# Designing a nanobody loop against a charged, greasy strand

The target is a DUF177 domain-containing protein from Flavobacteriales bacterium. The site poses a mixed chemical problem: a short exposed strand alternates between oily and charged or polar side chains, with a proline and a tyrosine from a helix close by. A binder has to satisfy the charges without wasting the greasy surface, and it has to do both with one loop.

Target sequence: MDVLKPYRIPFRGLKEGIHQFEFRLDGAFFEEFENEELIDSSFSIDLELDKKPTFLELRFDFEGEFKTECDRCMEDLTLPIEGSRDLIAKENGDMDDEDIICIGMNDTEVDLSRVFYEAIVIALPLKRAHEESDCDPEVLNDLDTYSRSDSEEMDPRWEALKKLK

Starting nanobody: QVQLVESGGGLVQPGGSLRLSCAASGSLSEMNIVGWYRQAPGEQRESVASMTSDGRTNYADSVKGRFTISRDNAKNTVALQMNSLKPEDTAVYYCHAKRELDPVGIRYWGQGTQVTVSS

Computed backbone of the complex, before any changes:
């Protein structure tokens, strides 16, 4: 079954003017993009599609909760995420323009799944930690103990982050 | 594709009544929620009354006891009976419907009808 099909919007039957859609994105959506980091997270998107004679104007806002682990104490962490995008979908658009979705002459749908996914990924914070007062003191104390004995070695997770830059 | 068209707005004196009606080009029985919003000049659009598909209603505190939402699926209409109108009820009233097709929801809006309550 094509999990991403609902995120392709049939626009041929729409009248010119404004149309409003809401989308929910959960683990099934993010699994299709092979993103294990977002599997436990969920987002909602409010989309405004303004159908013009020869192109579509697309504006959307998203909000959700990013469920992950605190980098400091390793306990569960939930971070609020929000953002917005403005885009145009048209024929023969510049494929290098990040604000343009190219649509074919015979297309009847516009696929927004990748655009939604990428907007959320870009909005994720680099720092993933509780405020210090919200971390479990016993976990922090245990980390301090092991940290003193391992102070000269890098955490393998930080090694991987350095390579991503 | 569903179109919503409001009627019944107009000018009325304080304490008067109006009945707004909203006709739909598509089936309202497929909508998960139908309702009415209003917007006064310079203000944000606010929910006035809503009804779920199983008939549960919700009203803004400012209109409770004065306004009644009703739905007639056979006539494919939703109505708002407005009694004991006050000058602060002056606004453009919009018919609203939402269809849930999980994971997608589609919102439909009417063009609006003016209600003016003048003292």
């Amino acid at each position: 079954m094509d999990v991403l099909k609902p995120y392709r919007i049939p626009f041929r039957g729409l009248k010119e003017g404004i149309h409003q859609f809401e989308f929910r994105l959960d683990g099934a959506f993010f699994e299709e993009f092979e993103n294990e980091e977002l599997i436990d997270s969920s987002f909602s998107i409010d989309l405004e599609l303004d159908k013009k004679p020869t192109f579509l104007e697309l504006r959307f806002d998203f909000e959700g909760e990013f469920k992950t682990e605190c980098d400091r104490c390793m306990e569960d962490l939930t971070l609020p995420i929000e953002g917005s995008r403005d885009l145009i979908a048209k024929e023969n658009g510049d494929m290098d323009d990040e604000d343009i979705i190219c649509i074919g002459m015979n297309d009847t749908e516009v696929d927004l799944s990748r655009v939604f996914y990428e907007a959320i990924v870009i909005a994720l914070p680099l720092k993933r930690a509780h405020e210090e007062s919200d971390c479990d003191p016993e976990v922090l104390n245990d980390l301090d103990t092991y940290s003193r004995s391992d102070s000269e070695e890098m955490d393998p997770r930080w090694e991987a982050l350095k390579k991503l830059k | 594709q569903v179109q919503l068209v409001e009627s019944g707005g107009g000018l009325v004196q304080p304490g008067g009544s109006l009945r707004l009606s909203c006709a739909a080009s598509g089936s309202l029985s497929e909508m998960n929620i139908v309702g009415w919003y209003r917007q006064a000049p310079g203000e944000q659009r606010e929910s006035v009354a809503s009804m779920t598909s199983d008939g549960r209603t919700n009203y803004a505190d400012s209109v409770k006891g004065r306004f009644t939402i009703s739905r007639d699926n056979a006539k494919n209409t939703v109505a708002l009976q407005m009694n004991s109108l006050k000058p602060e009820d002056t606004a453009v009233y919009y018919c609203h419907a939402k269809r849930e097709l999980d994971p997608v929801g589609i919102r439909y809006w009417g063009q609006g009808t003016q209600v003016t309550v003048s003292s």

Binder residues are numbered sequentially along the chain, not by an antibody scheme. Every verdict below rests on a score calculated from a predicted interface; neither the structures nor the outcomes were measured.

The target strand runs Q20, F21, E22, F23, R24, and P6 and Y7 are the helix residues beside it. In the starting model, the nanobody's CDR3 lies along this strand, with backbone hydrogen bonds from P103 to R24, G105 to E22 and R107 to Q20. Around that backbone ladder, K98 and R107 form salt bridges with E22, while E100 and D102 do so with R24. P103 packs against P6, Y7 and R24, V104 against P6 and F23, and I106 against F21. Each mutant is compared with the best design so far, called the reference.

## G105R

The first mutation replaced the glycine in the middle of CDR3 with arginine, a long, positively charged residue. It is predicted to weaken binding, so the starting design remained the reference. G105 has no side chain and met E22 through its backbone. The model of the mutant was too uncertain to show what R105 does. Arginine's charge could in principle suit E22, so its bulk is the likelier problem.

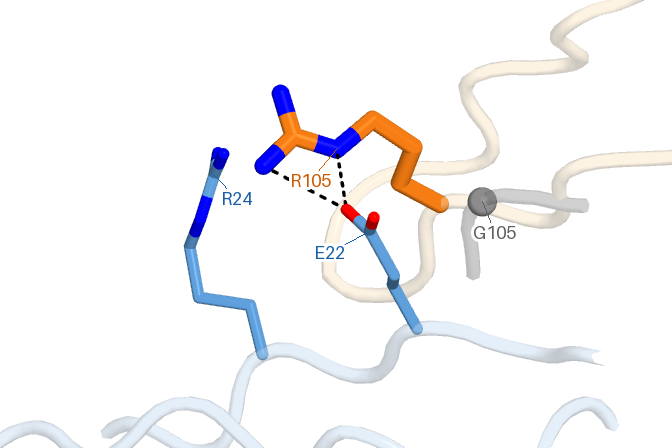
Close-up of G105R, with the old side chain in gray, the new one in orange and target residues E22 and R24 in blue. Dashes in these pictures mark polar contacts in a single prediction; the text counts only contacts that most of the models share.

## V104R

Next door, valine 104 became arginine. The calculation disfavored this mutant, and the reference stood. V104 had packed on P6 and F23 of the target, both nonpolar. No dependable contacts could be read for R104, but a charged side chain is probably a poor substitute for a small oily one here.

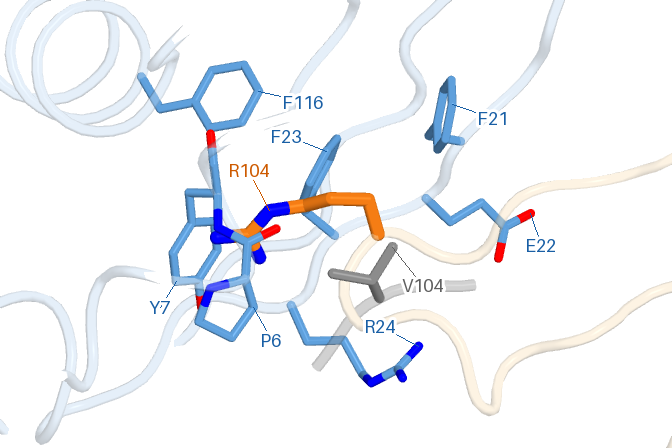
Close-up of V104R, laid onto the earlier design's pose, near target residues P6, F21, F23 and R24.

## G105Y

Position 105 was then changed from glycine to tyrosine, which is large and aromatic but uncharged. Predicted affinity fell, and the reference was kept. The placement of Y105 was again unreliable, so the fate of the backbone bond to E22 is unknown. Size is the plausible objection, since this residue carries no charge.

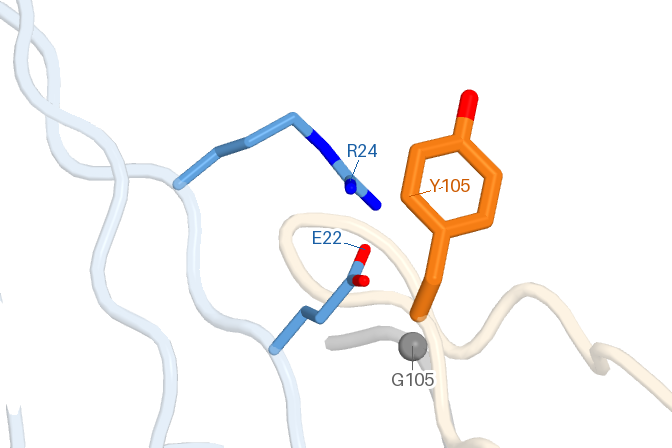
Close-up of G105Y, laid onto the earlier design's pose, with target residues E22 and R24.

## G105H

Histidine, a smaller ring than tyrosine's, was tried at the same glycine. This mutation too is computed to be unfavorable, leaving the reference unchanged. The model gave no trustworthy view of H105 against E22. The result fits the idea that a bulky side chain is poorly tolerated at 105.

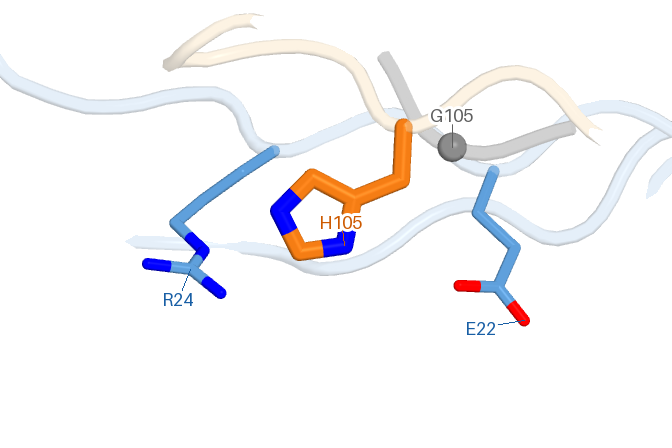
Close-up of G105H, with target residues E22 and R24.

## P103E

Here proline 103, also in CDR3, became glutamate. The mutant is predicted to bind less well, and the reference did not change. P103 had packed on P6, Y7 and R24 while its backbone bonded to R24. A negative charge might have been expected to please R24, yet the new residue could not be placed with confidence. One likely cost is putting a charge where proline had offered a nonpolar surface to P6 and Y7.

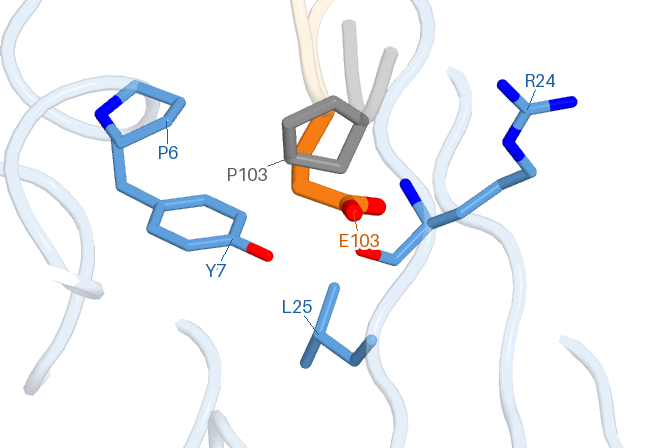
Close-up of P103E, with target residues P6, Y7, R24 and L25.

## D102Y

Aspartate 102, one step earlier in the loop, was replaced by tyrosine. The calculation favored this mutation, and the mutant became the new reference. D102 had made a salt bridge with R24. Y102 gave that up, packing on R24 instead and forming a hydrogen bond to D26. A plausible reading is that a broad aromatic residue, with a polar group as well, offers this site more than a small acid does.

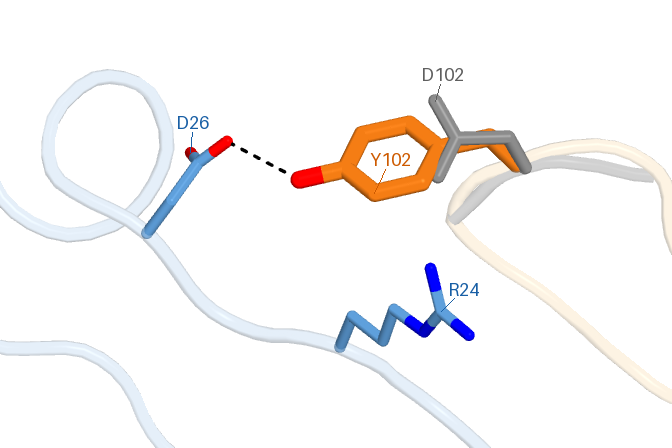
Close-up of D102Y, with target residues R24 and D26.

## R107H

Arginine 107, near the end of CDR3, was changed to histidine on top of D102Y. This is predicted to strengthen binding, and the design carrying both mutations became the reference. The backbone bond to Q20 survived. The salt bridge from R107 to E22 was replaced by a hydrogen bond to E22, with the new side chain packing on both Q20 and E22. The compact ring may fit snugly beside the strand while still answering E22's polarity.

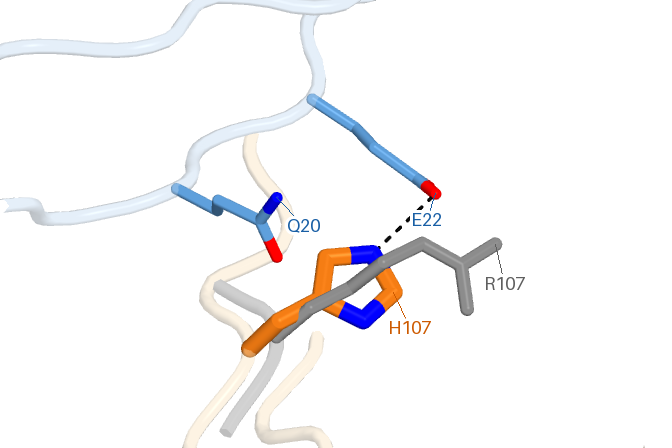
Close-up of R107H, with target residues Q20 and E22.

## K98R, P103M and G105A

Three CDR3 mutations arrived together: lysine 98 to arginine, proline 103 to methionine and glycine 105 to alanine. Predicted affinity rose, and all three were carried into the reference. R98 kept the salt bridge with E22. M103 kept the backbone bond to R24 and the packing on P6 and R24, but lost Y7. A105 kept its backbone bond to E22 and added light packing there. Nearby, Y102 moved from R24 and D26 onto P6, and V104 gained contact with F21. Extra nonpolar contact may have helped, but the trio cannot be split into individual contributions.

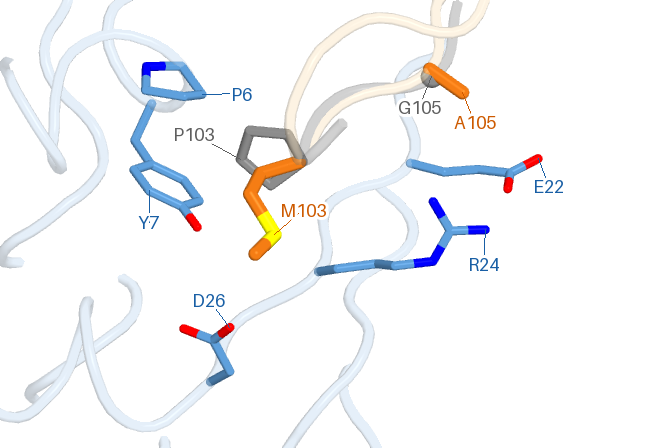
Close-up of P103M and G105A, with target residues P6, Y7, E22, R24 and D26.

## Y102K, M103L and V104I

Three neighbors changed at once: tyrosine 102 to lysine, methionine 103 to leucine and valine 104 to isoleucine. The calculation disfavored this mutant strongly, and the reference held. There, Y102 packed on M1 and P6, M103 on P6 and R24, and V104 on F21 and F23. None of the replacements could be placed reliably. M103L and V104I are mild swaps between oily residues, so losing the aromatic ring at 102 is a natural suspect, though the data do not isolate it.

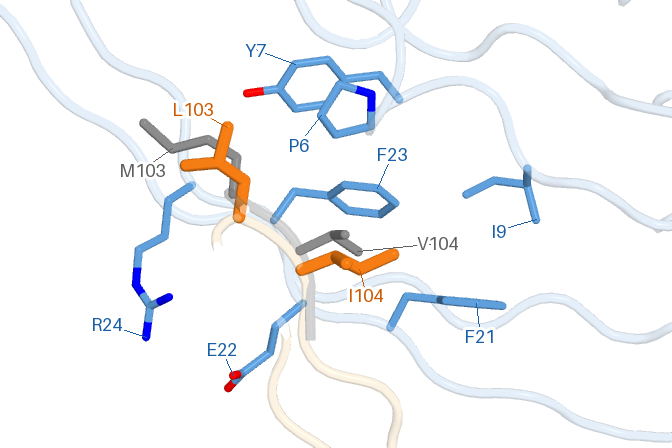
Close-up of M103L and V104I, with target residues P6, F21, F23 and R24.

## E30L

This mutation moved to CDR1, turning glutamate 30 into leucine. Predicted affinity was essentially unchanged, so the reference stayed in place. Neither E30 nor L30 held a steady contact with the target, which is the simplest explanation for the flat result.

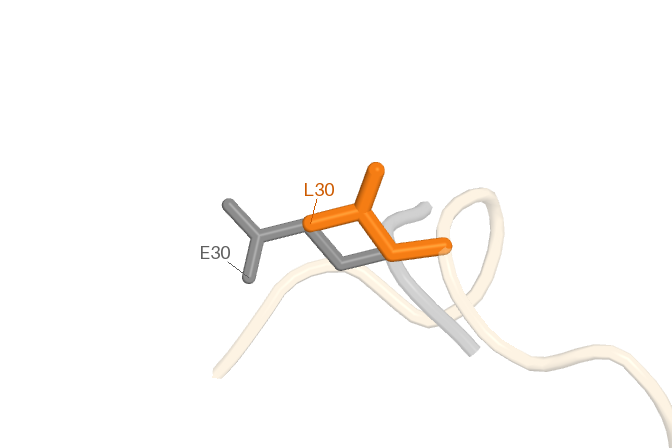
Close-up of E30L, where no target residue is near enough to be drawn.

## R98K, Y102L and H107S

Arginine 98 went to lysine, tyrosine 102 to leucine and histidine 107 to serine. Together they are predicted to weaken binding severely, and the reference was retained. K98 still made its salt bridge with E22. L102, however, lost the packing on M1 and P6 and only grazed R24, while S107 kept the backbone bond to Q20 but none of histidine's side-chain contacts with Q20 and E22. The smaller side chains at 102 and 107 probably left contact unfilled; how the loss divides between them is unknown.

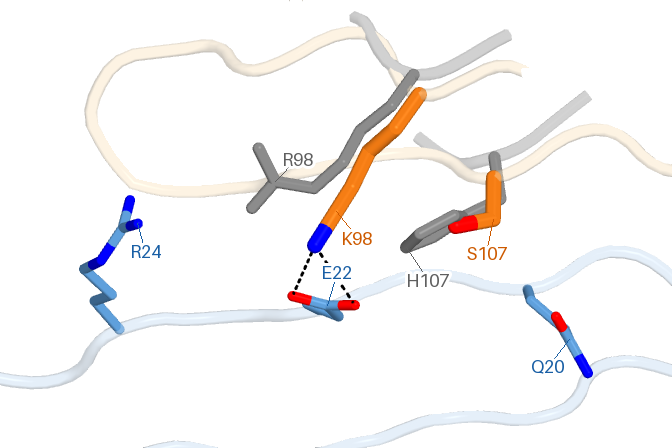
Close-up of H107S and R98K, with target residues Q20, E22 and R24.

## I106R

Isoleucine 106, in CDR3, was replaced by arginine. The mutation is computed to be unfavorable, so the reference carried on. I106 had packed on F21. R106 still did, and even gained a hydrogen bond to H19, but A105 lost its packing on E22. Perhaps a charged residue is a costly neighbor for F21, and one new polar contact did not make up for it.

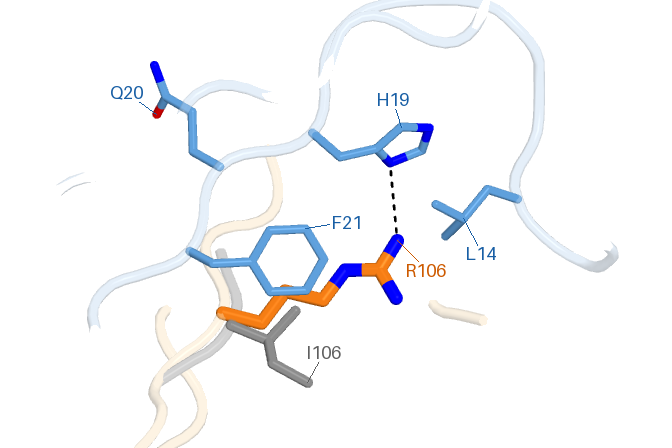
Close-up of I106R, with target residues L14, H19, Q20 and F21.

## Y102M, V104P and A105L

Tyrosine 102 became methionine, valine 104 became proline and alanine 105 became leucine. Predicted affinity dropped sharply, and the reference survived. The old residues had packed on M1 and P6, on F21 and F23, and on E22, with A105 also supplying a backbone bond to E22. The new ones had no dependable placement. Leucine's bulk at 105 and proline's rigidity at 104 are both possible causes, but the combination hides which mattered.

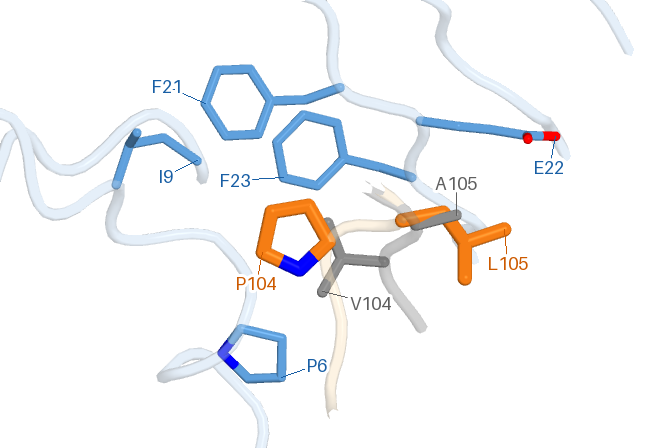
Close-up of V104P and A105L, with target residues P6, F21, E22 and F23.

## R98Y

Arginine 98, at the start of CDR3, was changed to tyrosine. The calculation disfavored it, and the reference was not replaced. Y98 exchanged the salt bridge with E22 for a hydrogen bond, and A105 lost its packing on the same residue. An uncharged partner is probably a weaker answer to E22's negative charge.

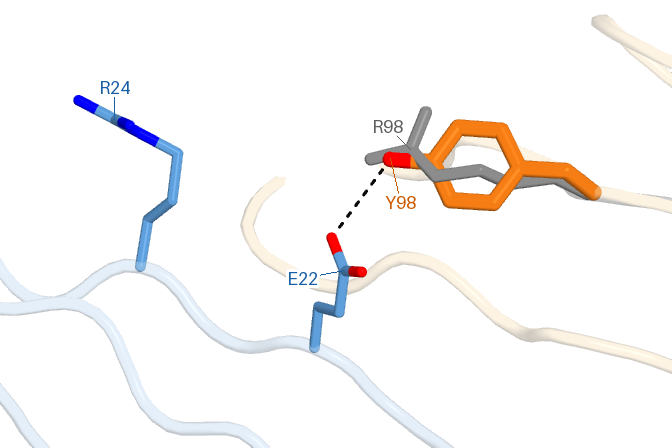
Close-up of R98Y, with target residues E22 and R24.

## R98G

Glycine then took the place of arginine 98, removing the side chain altogether. This mutant is predicted to bind less well, and the reference remained. G98 made no steady contact with the target, and A105's packing on E22 disappeared too. The likely cause is that E22 lost its charged partner.

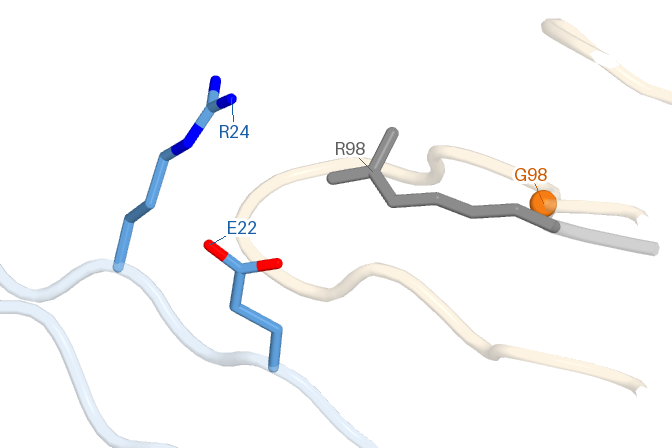
Close-up of R98G, with target residues E22 and R24.

## R98D

Aspartate at 98 reversed the charge. Binding is predicted to be far weaker, and the reference was kept. The salt bridge with E22 vanished, the whole modelled pose shifted, and both A105 and H107 lost their packing on E22. Repulsion between two negative charges is a reasonable explanation.

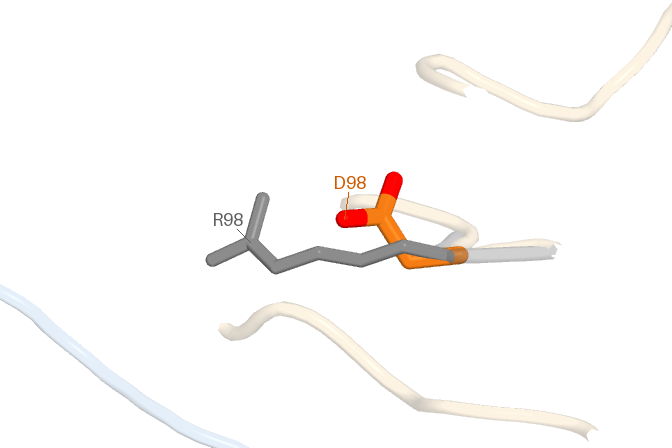
Close-up of R98D, with the old binder laid onto the new pose and no target residue near enough to be drawn.

## The final design

The best design carries K98R, D102Y, P103M, G105A and R107H, and its predicted affinity is far above the starting design's. The modelled interface is only moderately confident.

Final nanobody: QVQLVESGGGLVQPGGSLRLSCAASGSLSEMNIVGWYRQAPGEQRESVASMTSDGRTNYADSVKGRFTISRDNAKNTVALQMNSLKPEDTAVYYCHARRELYMVAIHYWGQGTQVTVSS

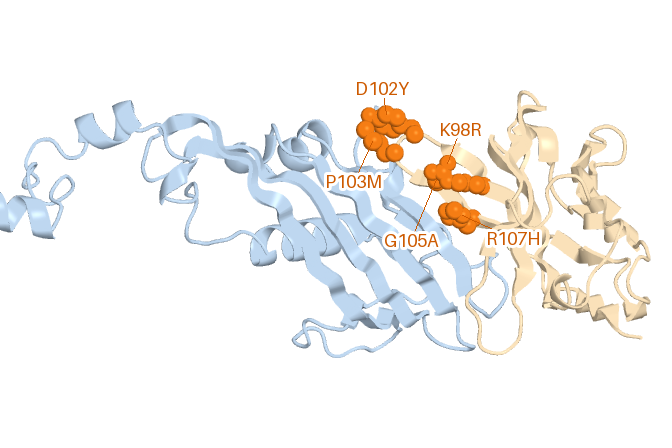
The whole final complex, with the target in pale blue, the binder in pale orange and the changed side chains as orange spheres.

## What this target wants from a binder

The predictions favor a CDR3 that runs along the target's Q20 to R24 strand, holding it through backbone hydrogen bonds from 103, 105 and 107, with side chains chosen to match each neighbor.

Position 98 calls for a positive charge facing E22. Tyrosine, glycine and aspartate each scored worse alone, aspartate by the most. Lysine and arginine both make the salt bridge, but they were never compared in isolation.

At 102, tyrosine beat aspartate outright. Lysine, leucine and methionine appeared only in mutants that fared much worse, so the preference for an aromatic there is suggestive. At 107, histidine beat arginine; serine looks poor, but only in company.

Position 103 seems to want a nonpolar residue: glutamate was disfavored, while methionine came in with a favorable group. Position 104 suits valine beside F21 and F23, and arginine there scored worse. Isoleucine and proline remain unresolved. Position 106 favors oily isoleucine against F21 over arginine.

Position 105 should stay small. Arginine, tyrosine and histidine all scored worse than glycine, and alanine was accepted as part of a group. The things to avoid, then, are bulk at 105, charge at 103, 104 or 106, and a negative charge at 98. CDR1 position 30, out of reach of the target, offered nothing either way in the one change tried.